Nanobody substitutions at a hydrophobic surface of malate dehydrogenase

The target is a malate dehydrogenase from leotiomyceta, possibly a single domain of it: MVKAVVAGASGGIGQPLSLLLKNSPLIDELALYDVVNTPGVAADLSHISSRAKISGHLPANDGAKAAFKDADIIVIPAGIPRNGDLLPMQRAPL

The starting binder is a nanobody of 126 residues: EVQLVESGGGLVQPGGSLRLSCAASGFNFDVGTYYWVRQAPGKGLEWVATIINLFDEIYYVDSVKGRFTISRDNAKKSLYLQMNSLRAEDTAVYYCARSNIIIFGFPDPTDLFDYRGQGTLVTVSS

The predicted pose of the binder on its target:
């Protein structure tokens, strides 16, 4: 059982990333977390016939705790700072 | 349970090559983010390379670009670091490490490791 969480799932990078993960055969449960819109994003993606069961979460009612509980992997879109600062990044040629 | 075991370290001359291996067990290898980090004598940990297995993305610190190659074998649940054109400043204990956190565009999360092996010593010396 693999649970993935997208933190920042409603943003311009978060939504395509959530779609990619919803289609992944490696994921059994996909939790979307953001400050807005995640129930709607999850509802839209739930129409995809794939392995992962999807849910949307907001901060209200301890939503973060529900989203991150038992998470095997947490995916954060680009630009989220570590410890309040942006990390210096170096991208290797692929 | 969860284990990472490094191997392949040794003594090598400057300009030489060495291949490090990291055997992973006790978790789903395919979805993790894996790192090579190193610690030179008397210094802190330095991030070397990242492979994000879920997305097949690879990143290197500038000082090793063009010389080191990170790779994986999902069937063997193994991570590798091919080190070419070795220099004295590459002398360090090399660790493989894993995190359950993936940050797109920022693959150096040295304080986000879930697990780290015990390390393998690489000495580059005449």
């Amino acid at each position: 059982m693999v649970k993935a969480v997208v933190a920042g799932a409603s943003g311009g990078i978060g939504q395509p990333l959530s779609l990619l993960l919803k289609n992944s055969p490696l994921i059994d449960e996909l939790a979307l977390y953001d400050v807005v819109n995640t129930p709607g994003v999850a509802a839209d993606l739930s129409h995809i016939s794939s392995r992962a069961k999807i849910s949307g979460h907001l901060p209200a009612n301890d939503g973060a705790k529900a989203a991150f509980k038992d998470a095997d992997i947490i995916v954060i879109p680009a630009g989220i700072p570590r410890n309040g600062d942006l990390l210096p990044m170096q991208r290797a040629p692929l | 349970e969860v284990q990472l075991v490094e191997s392949g370290g040794g003594l090598v001359q400057p300009g030489g090559s060495l291949r490090l291996s990291c055997a992973a067990s006790g978790f789903n290898f395919d979805v993790g983010t894996y790192y090579w980090v190193r610690q030179a004598p008397g210094k802190g940990l330095e991030w070397v390379a990242t492979i994000i297995n879920l997305f097949d993305e690879i990143y290197y610190v500038d000082s090793v670009k063009g010389r080191f190659t990170i790779s994986r074998d999902n069937a063997k649940k193994s991570l590798y670091l091919q080190m070419n054109s070795l220099r004295a400043e590459d002398t360090a204990v090399y660790y493989c490490a894993r995190s359950n956190i993936i940050i797109f565009g920022f693959p150096d999360p040295t304080d986000l490791f879930d697990y780290r092996g015990q390390g393998t010593l690489v000495t580059v010396s005449s």

Residues are numbered sequentially along each chain, without an antibody scheme. The site centres on the target strand I73 to I76, flanked by helix residues L17 and L21, nearby V2 and L26, and loops carrying R82 and R91 to L94. The binder's CDR3 pairs with that strand through backbone hydrogen bonds, CDR2 rests on the helix, and CDR1 covers target V2 and L26. All structures and binding outcomes here are computed, with no experiment behind them. Each trial modifies the working design, the best so far.

Should F104→P be considered a gain-of-binding substitution? Yes, the predicted gain is large, and it is carried forward. In CDR3, F104 touches target L17 and donates a backbone hydrogen bond to target I76. Proline cannot donate that bond and rests against target V75 instead. The pose shifts, bringing binder I101 to target M89 and binder F113 to target L94. The new seating may be worth more than the lost bond.

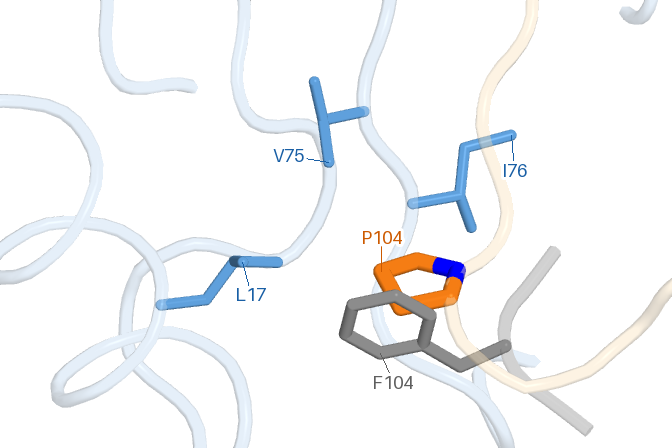
F104→P near target L17, V75 and I76, with the old binder laid onto the new pose, the old side chain gray, the new one orange and the target's residues blue. The close-ups each come from a single predicted structure, whose polar contacts are dashed; the text counts only contacts that most of the models share.

How does I103→M compare with the working design? It is predicted to match it and is not kept. Methionine preserves this CDR3 position's contact with target I76 but leaves target R82, while binder I101 loses target M89. Those outlying contacts appear to matter little here.

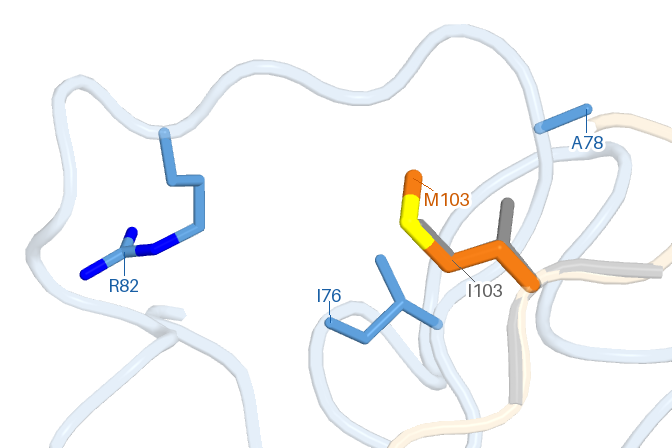
I103→M beside target I76, A78 and R82.

Does D30→L/F55→Y/P104→Y/T110→E weaken the interaction? Yes, modelled binding is weaker, and the set is dropped. In CDR1, L30 only grazes target L26, which D30 lay against, and binder N28 and V31 lose contacts too. In CDR2, Y55 trades target L17 and V75 for L21. Binder Y104 gains backbone bonds to target I76 and A78, and E110 forms a salt bridge with target R82. The lost packing may outweigh these polar gains, though no single substitution can be blamed.

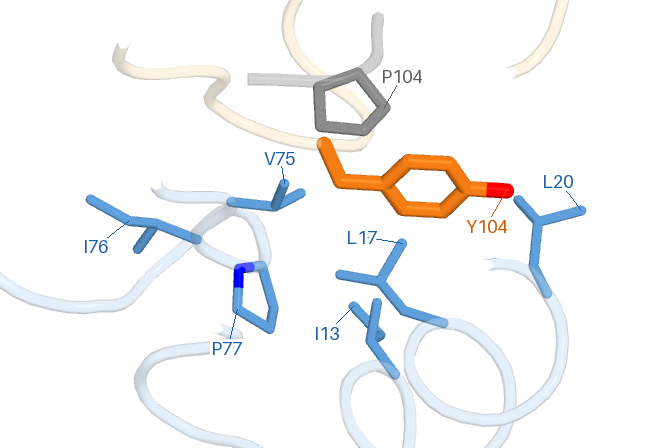
P104→Y among target I13, L17, L20 and V75 to P77.

Does L54→K/R98→N/L112→D/F113→E reduce the binder's affinity? Yes, predicted affinity falls sharply, so the working design stands. Beforehand, CDR2's L54 covers target L21 and L26, while in CDR3, R98 skims target D72 and I73, L112 meets target R91 and F113 meets target L94. The variant cannot be placed reliably. A plausible cause is the cost of burying charges where hydrophobic side chains sat.

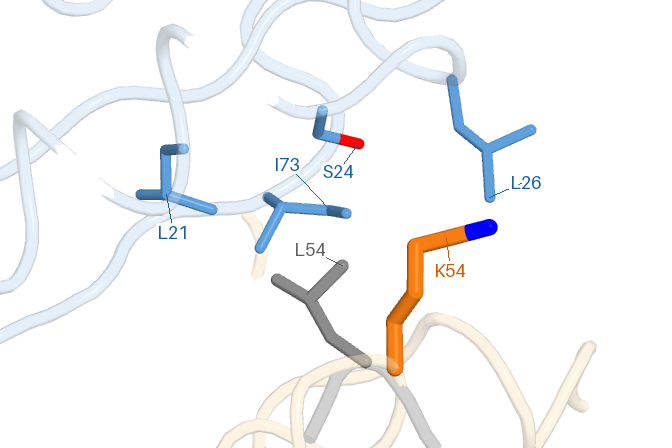
L54→K with target L21, S24, L26 and I73.

Does I102→V make the nanobody bind better? Yes, computed binding improves, and valine joins the working design. One methyl group smaller, it keeps the packing against target I73 and V75 and the backbone bonds to target I74 and I76. Binder V31, L45 and I101 lose contacts elsewhere, so the contacts do not explain the gain.

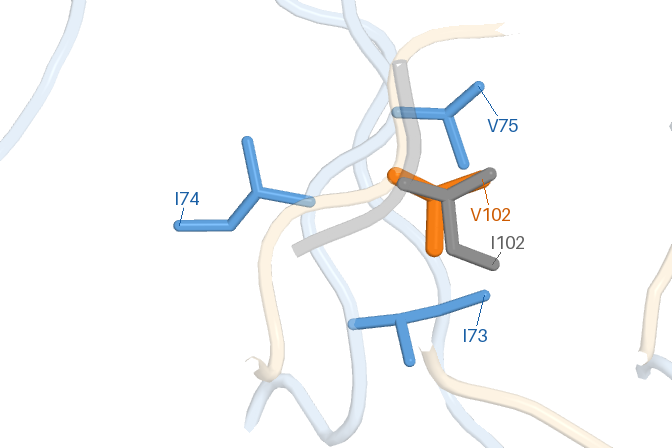
I102→V against target I73, I74 and V75.

Does I103→L/F106→R/T110→Q/L112→Y count as a gain-of-binding variant? Yes, it is predicted to gain binding, and all four CDR3 substitutions stay. Where F106 only brushed target R82, R106 hydrogen-bonds to the target backbone at I76, P77 and I80, a role suited to arginine's long reach and many donors. Binder Y112 moves from target R82 to the R91 to P93 stretch and adds a backbone bond. Binder L103 keeps isoleucine's partners, and Q110 makes only glancing contact. The trial cannot apportion the credit.

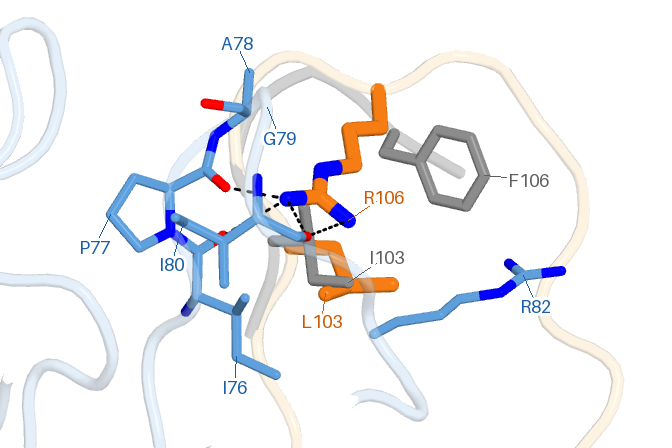
F106→R and I103→L near target I76 to I80 and R82.

How does L54→W/V102→L/L103→F fare against the working design? It is predicted to fall far short and is discarded. Binder W54 spreads beyond target L21 and L26 to A4, I27 and I73, while L102 and F103 keep their positions' partners. Meanwhile, CDR1 loses contacts with target V2 and L26. The added bulk may crowd that loop away.

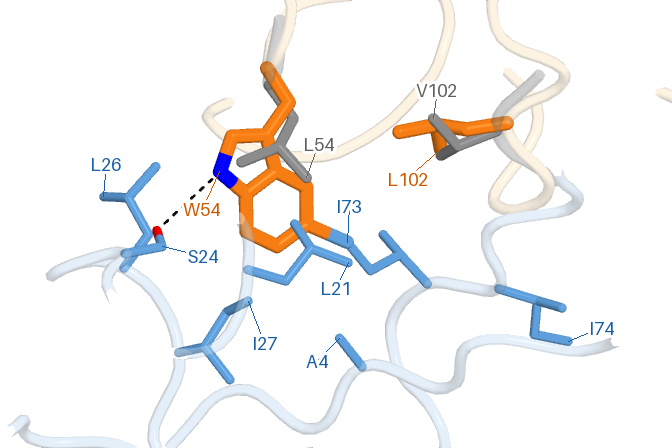
L54→W and V102→L among target A4, L21, L26, I27, I73 and I74.

Does N100→S weaken the interaction? Yes, it weakens in the prediction, so asparagine stays. Both residues make the same backbone bond from CDR3 to target I74, and the contacts offer no reason for the difference.

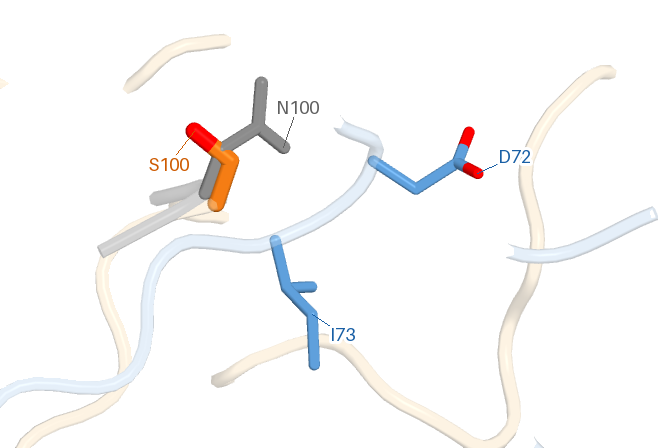
N100→S beside target D72 and I73.

Does Y112→L reduce affinity? No, expected affinity is about the same, and the working design keeps tyrosine. Leucine gives up the backbone bond to target R91 and the packing against target A92 and P93, but lies along target R82 and R91. These seem to be comparable ways of covering the target's loops.

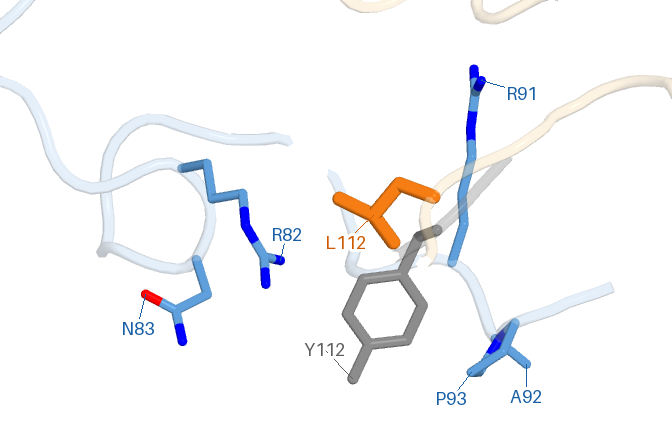
Y112→L near target R82, N83 and R91 to P93.

Does V31→D improve binding? No, predicted binding is far worse, and valine remains. This CDR1 residue nestles against target V2 and I73, and with aspartate no dependable pose emerges. Those nonpolar neighbours presumably cannot compensate a carboxylate for the water it would shed.

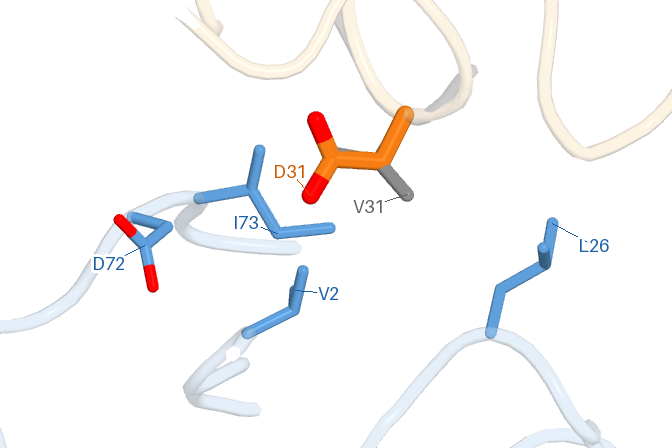
V31→D, laid onto the earlier design's pose, with target V2, L26, D72 and I73.

Should Y112→T be considered a gain-of-binding substitution? No, it brings a large predicted loss and is set aside. Threonine still touches target R91, A92 and P93 but lacks the backbone bond to R91. Leucine also lacks that bond and is tolerated, so threonine's short, polar, branched side chain is the likelier problem.

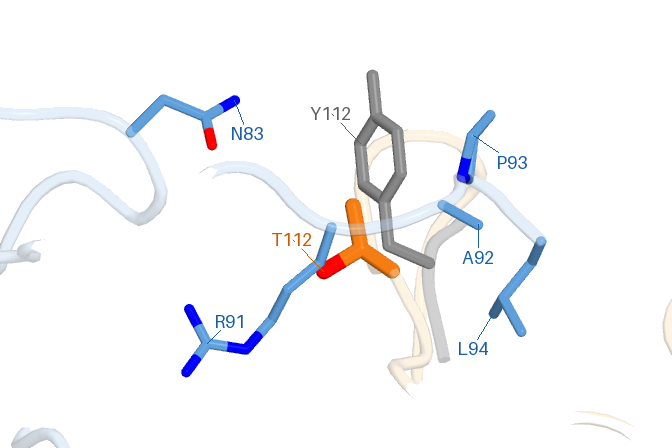
Y112→T beside target N83 and R91 to L94.

How does I101→V/P104→A/Q110→Y/Y112→P compare with the working design? It is computed to underperform by a wide margin and is not adopted. Binder V101 loses target I74, A104 exchanges packing against target L17 and V75 for backbone bonds, and P112 slips to target L94. Although Y110 gains packing against target R82 and P93, binder R106 loses its bonds to target I76 and P77. The damage seems spread across CDR3.

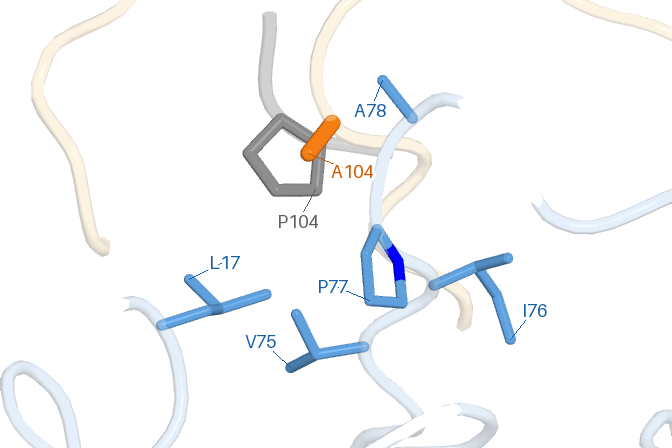
P104→A with target L17 and V75 to A78.

Does N28→D weaken the interaction? No, the modelled interaction is essentially unaffected, and N28 is retained. Aspartate keeps this CDR1 position against target V2 but comes near the like charge of target D72. A new backbone bond from binder D108 to target R82 may offset any repulsion.

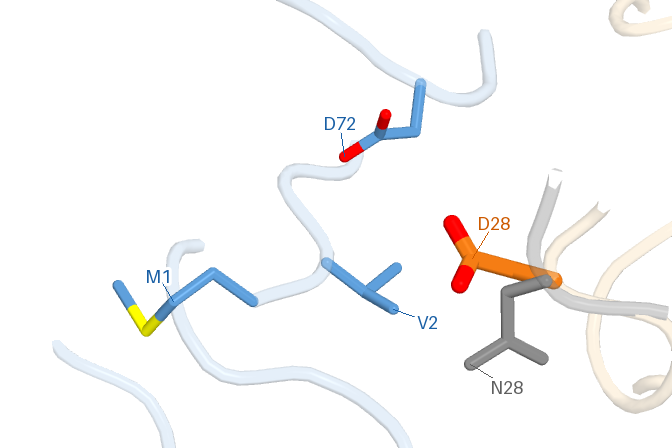
N28→D near target M1, V2 and D72.

Does P109→Q reduce affinity? Yes, predicted affinity drops steeply, so proline stays. Its backbone bond to target R82 disappears, and glutamine finds no lasting partner. Farther away, binder N28 leaves target V2 and P104 leaves target L17. Proline's rigid ring may hold CDR3 in a shape on which these contacts depend.

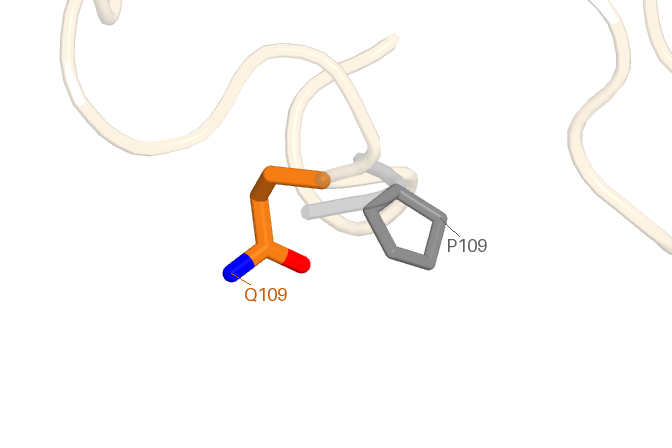
P109→Q, with no target residue close enough to be drawn.

Does N28→Y/I101→L/R106→W make the nanobody bind better? No, it is expected to bind much worse, and none of the three is kept. Binder Y28 adds a bond to the backbone of target M1, and L101 retains isoleucine's partners. Binder W106 lies against target A78 and R82 without arginine's bonds to the target backbone. That loss is a plausible cause, though the trial does not isolate it.

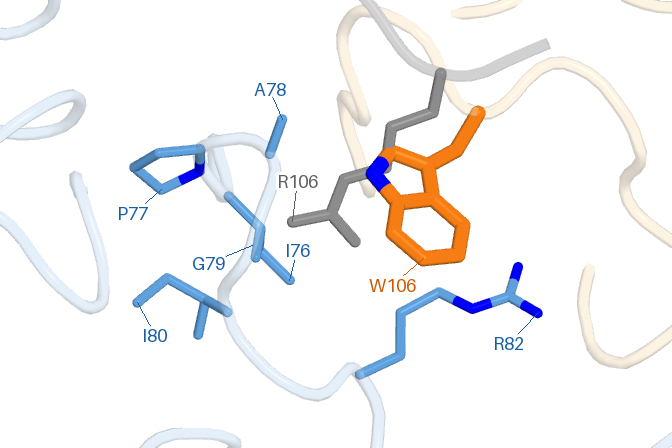
R106→W beside target I76 to I80 and R82.

Is G32→Y/V102→I/Y112→L a gain-of-binding variant? Yes, it gains predicted binding and becomes the working design. In CDR1, where glycine had no stable contact, Y32 leans on target I73 and hydrogen-bonds to the backbone of target D72. Binder I102 keeps the strand pairing, L112 returns to target R82 and R91, and Q110 settles against target R82. Earlier trials favored valine at 102 and found the swap at 112 neutral, which points toward Y32, but it is not tested alone.

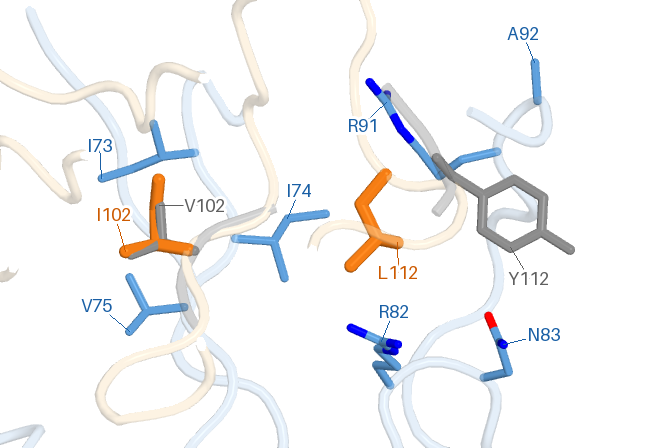
V102→I and Y112→L with target I73 to V75, R82 and R91.

How does P109→S/L112→A/F113→I measure up to the working design? It is predicted to do far worse and is dropped. Binder S109 reaches target R91 and A92, and I113 still meets target L94, but A112 loses hold of target R82 and R91. Binder R106 and Q110 also shed contacts. The result fits the earlier costs of replacing P109 and shrinking residue 112, without separating them.

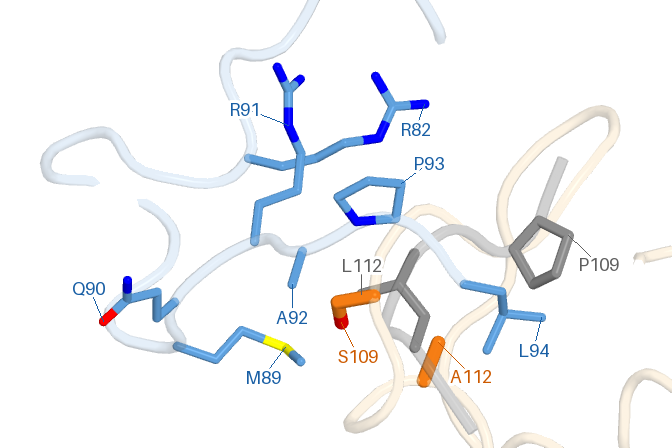
L112→A and P109→S near target R82 and M89 to L94.

Does N28→L weaken the interaction? Yes, the computed weakening is large, and asparagine remains. Leucine scarcely reaches target V2, and the pose shifts. Since aspartate is tolerated, this position may need a small polar side chain to shape CDR1, despite its hydrophobic neighbour.

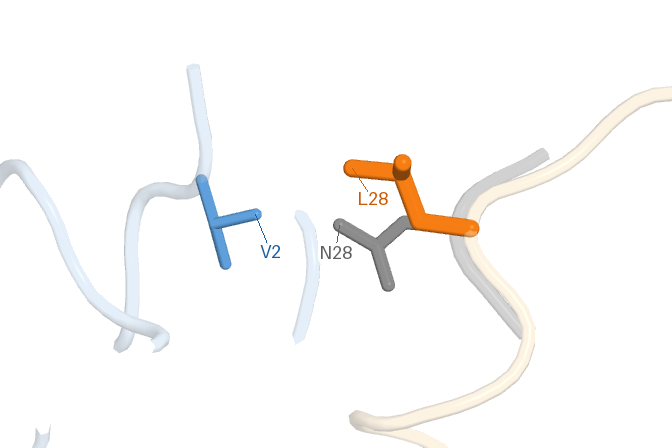
N28→L beside target V2.

Does I101→R/Q110→D/L112→D reduce affinity? Yes, predicted affinity is much lower, and the working design is unchanged. Binder R101 leaves target I76 and bonds to the target backbone at M89 and Q90. Binder D110 loses target R82, while D112 replaces leucine's packing with a salt bridge to it. Binder P104 also leaves target L17 and V75. The new charged contacts apparently cannot repay the disturbed hydrophobic packing.

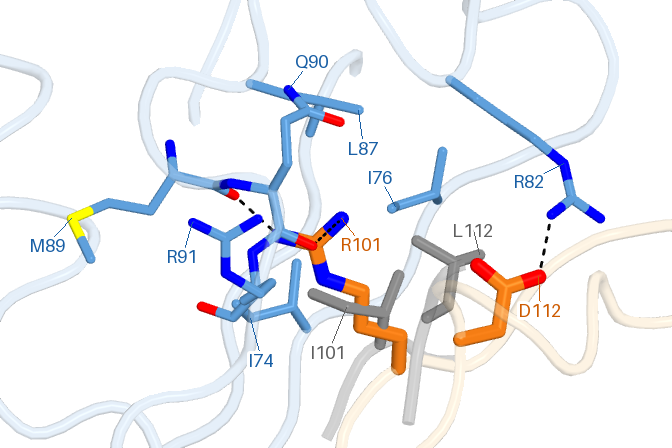
I101→R and L112→D among target I74, I76, R82 and M89 to R91.

The best design overall comes from the G32→Y/V102→I/Y112→L trial and is predicted to bind far better than the start. Its net change is G32→Y/I103→L/F104→P/F106→R/T110→Q, giving this sequence: EVQLVESGGGLVQPGGSLRLSCAASGFNFDVYTYYWVRQAPGKGLEWVATIINLFDEIYYVDSVKGRFTISRDNAKKSLYLQMNSLRAEDTAVYYCARSNIILPGRPDPQDLFDYRGQGTLVTVSS

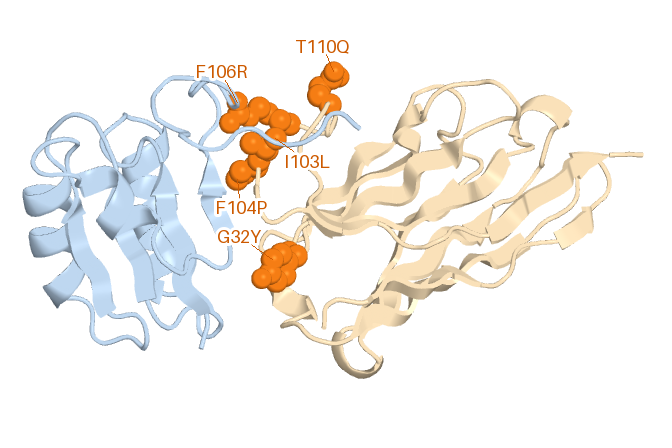
The whole final complex, with the target pale blue, the binder pale orange and the side chains that differ from the start as orange spheres.

What does this target want from a binder? The predictions favor a CDR3 paired with target I74 and I76, with asparagine at 100 and moderately sized hydrophobic side chains at 101 to 103. They favor prolines at 104 and 109, and leucine or tyrosine at 112 along target R91. Binder V31, L54 and F55 cover the nonpolar patch around target V2, L17 and L21, while F113 covers target L94. Binder R106 and Y32 bond to the target's backbone, though both are supported only by combined substitutions.

The predictions disfavor charge at the binder's hydrophobic contacts, most clearly at 31, along with added bulk across 54, 102 and 103, a short side chain at 112, and leucine in place of a small polar residue at 28. Extra hydrogen bonds and salt bridges do not reliably improve predicted binding when the surrounding packing suffers.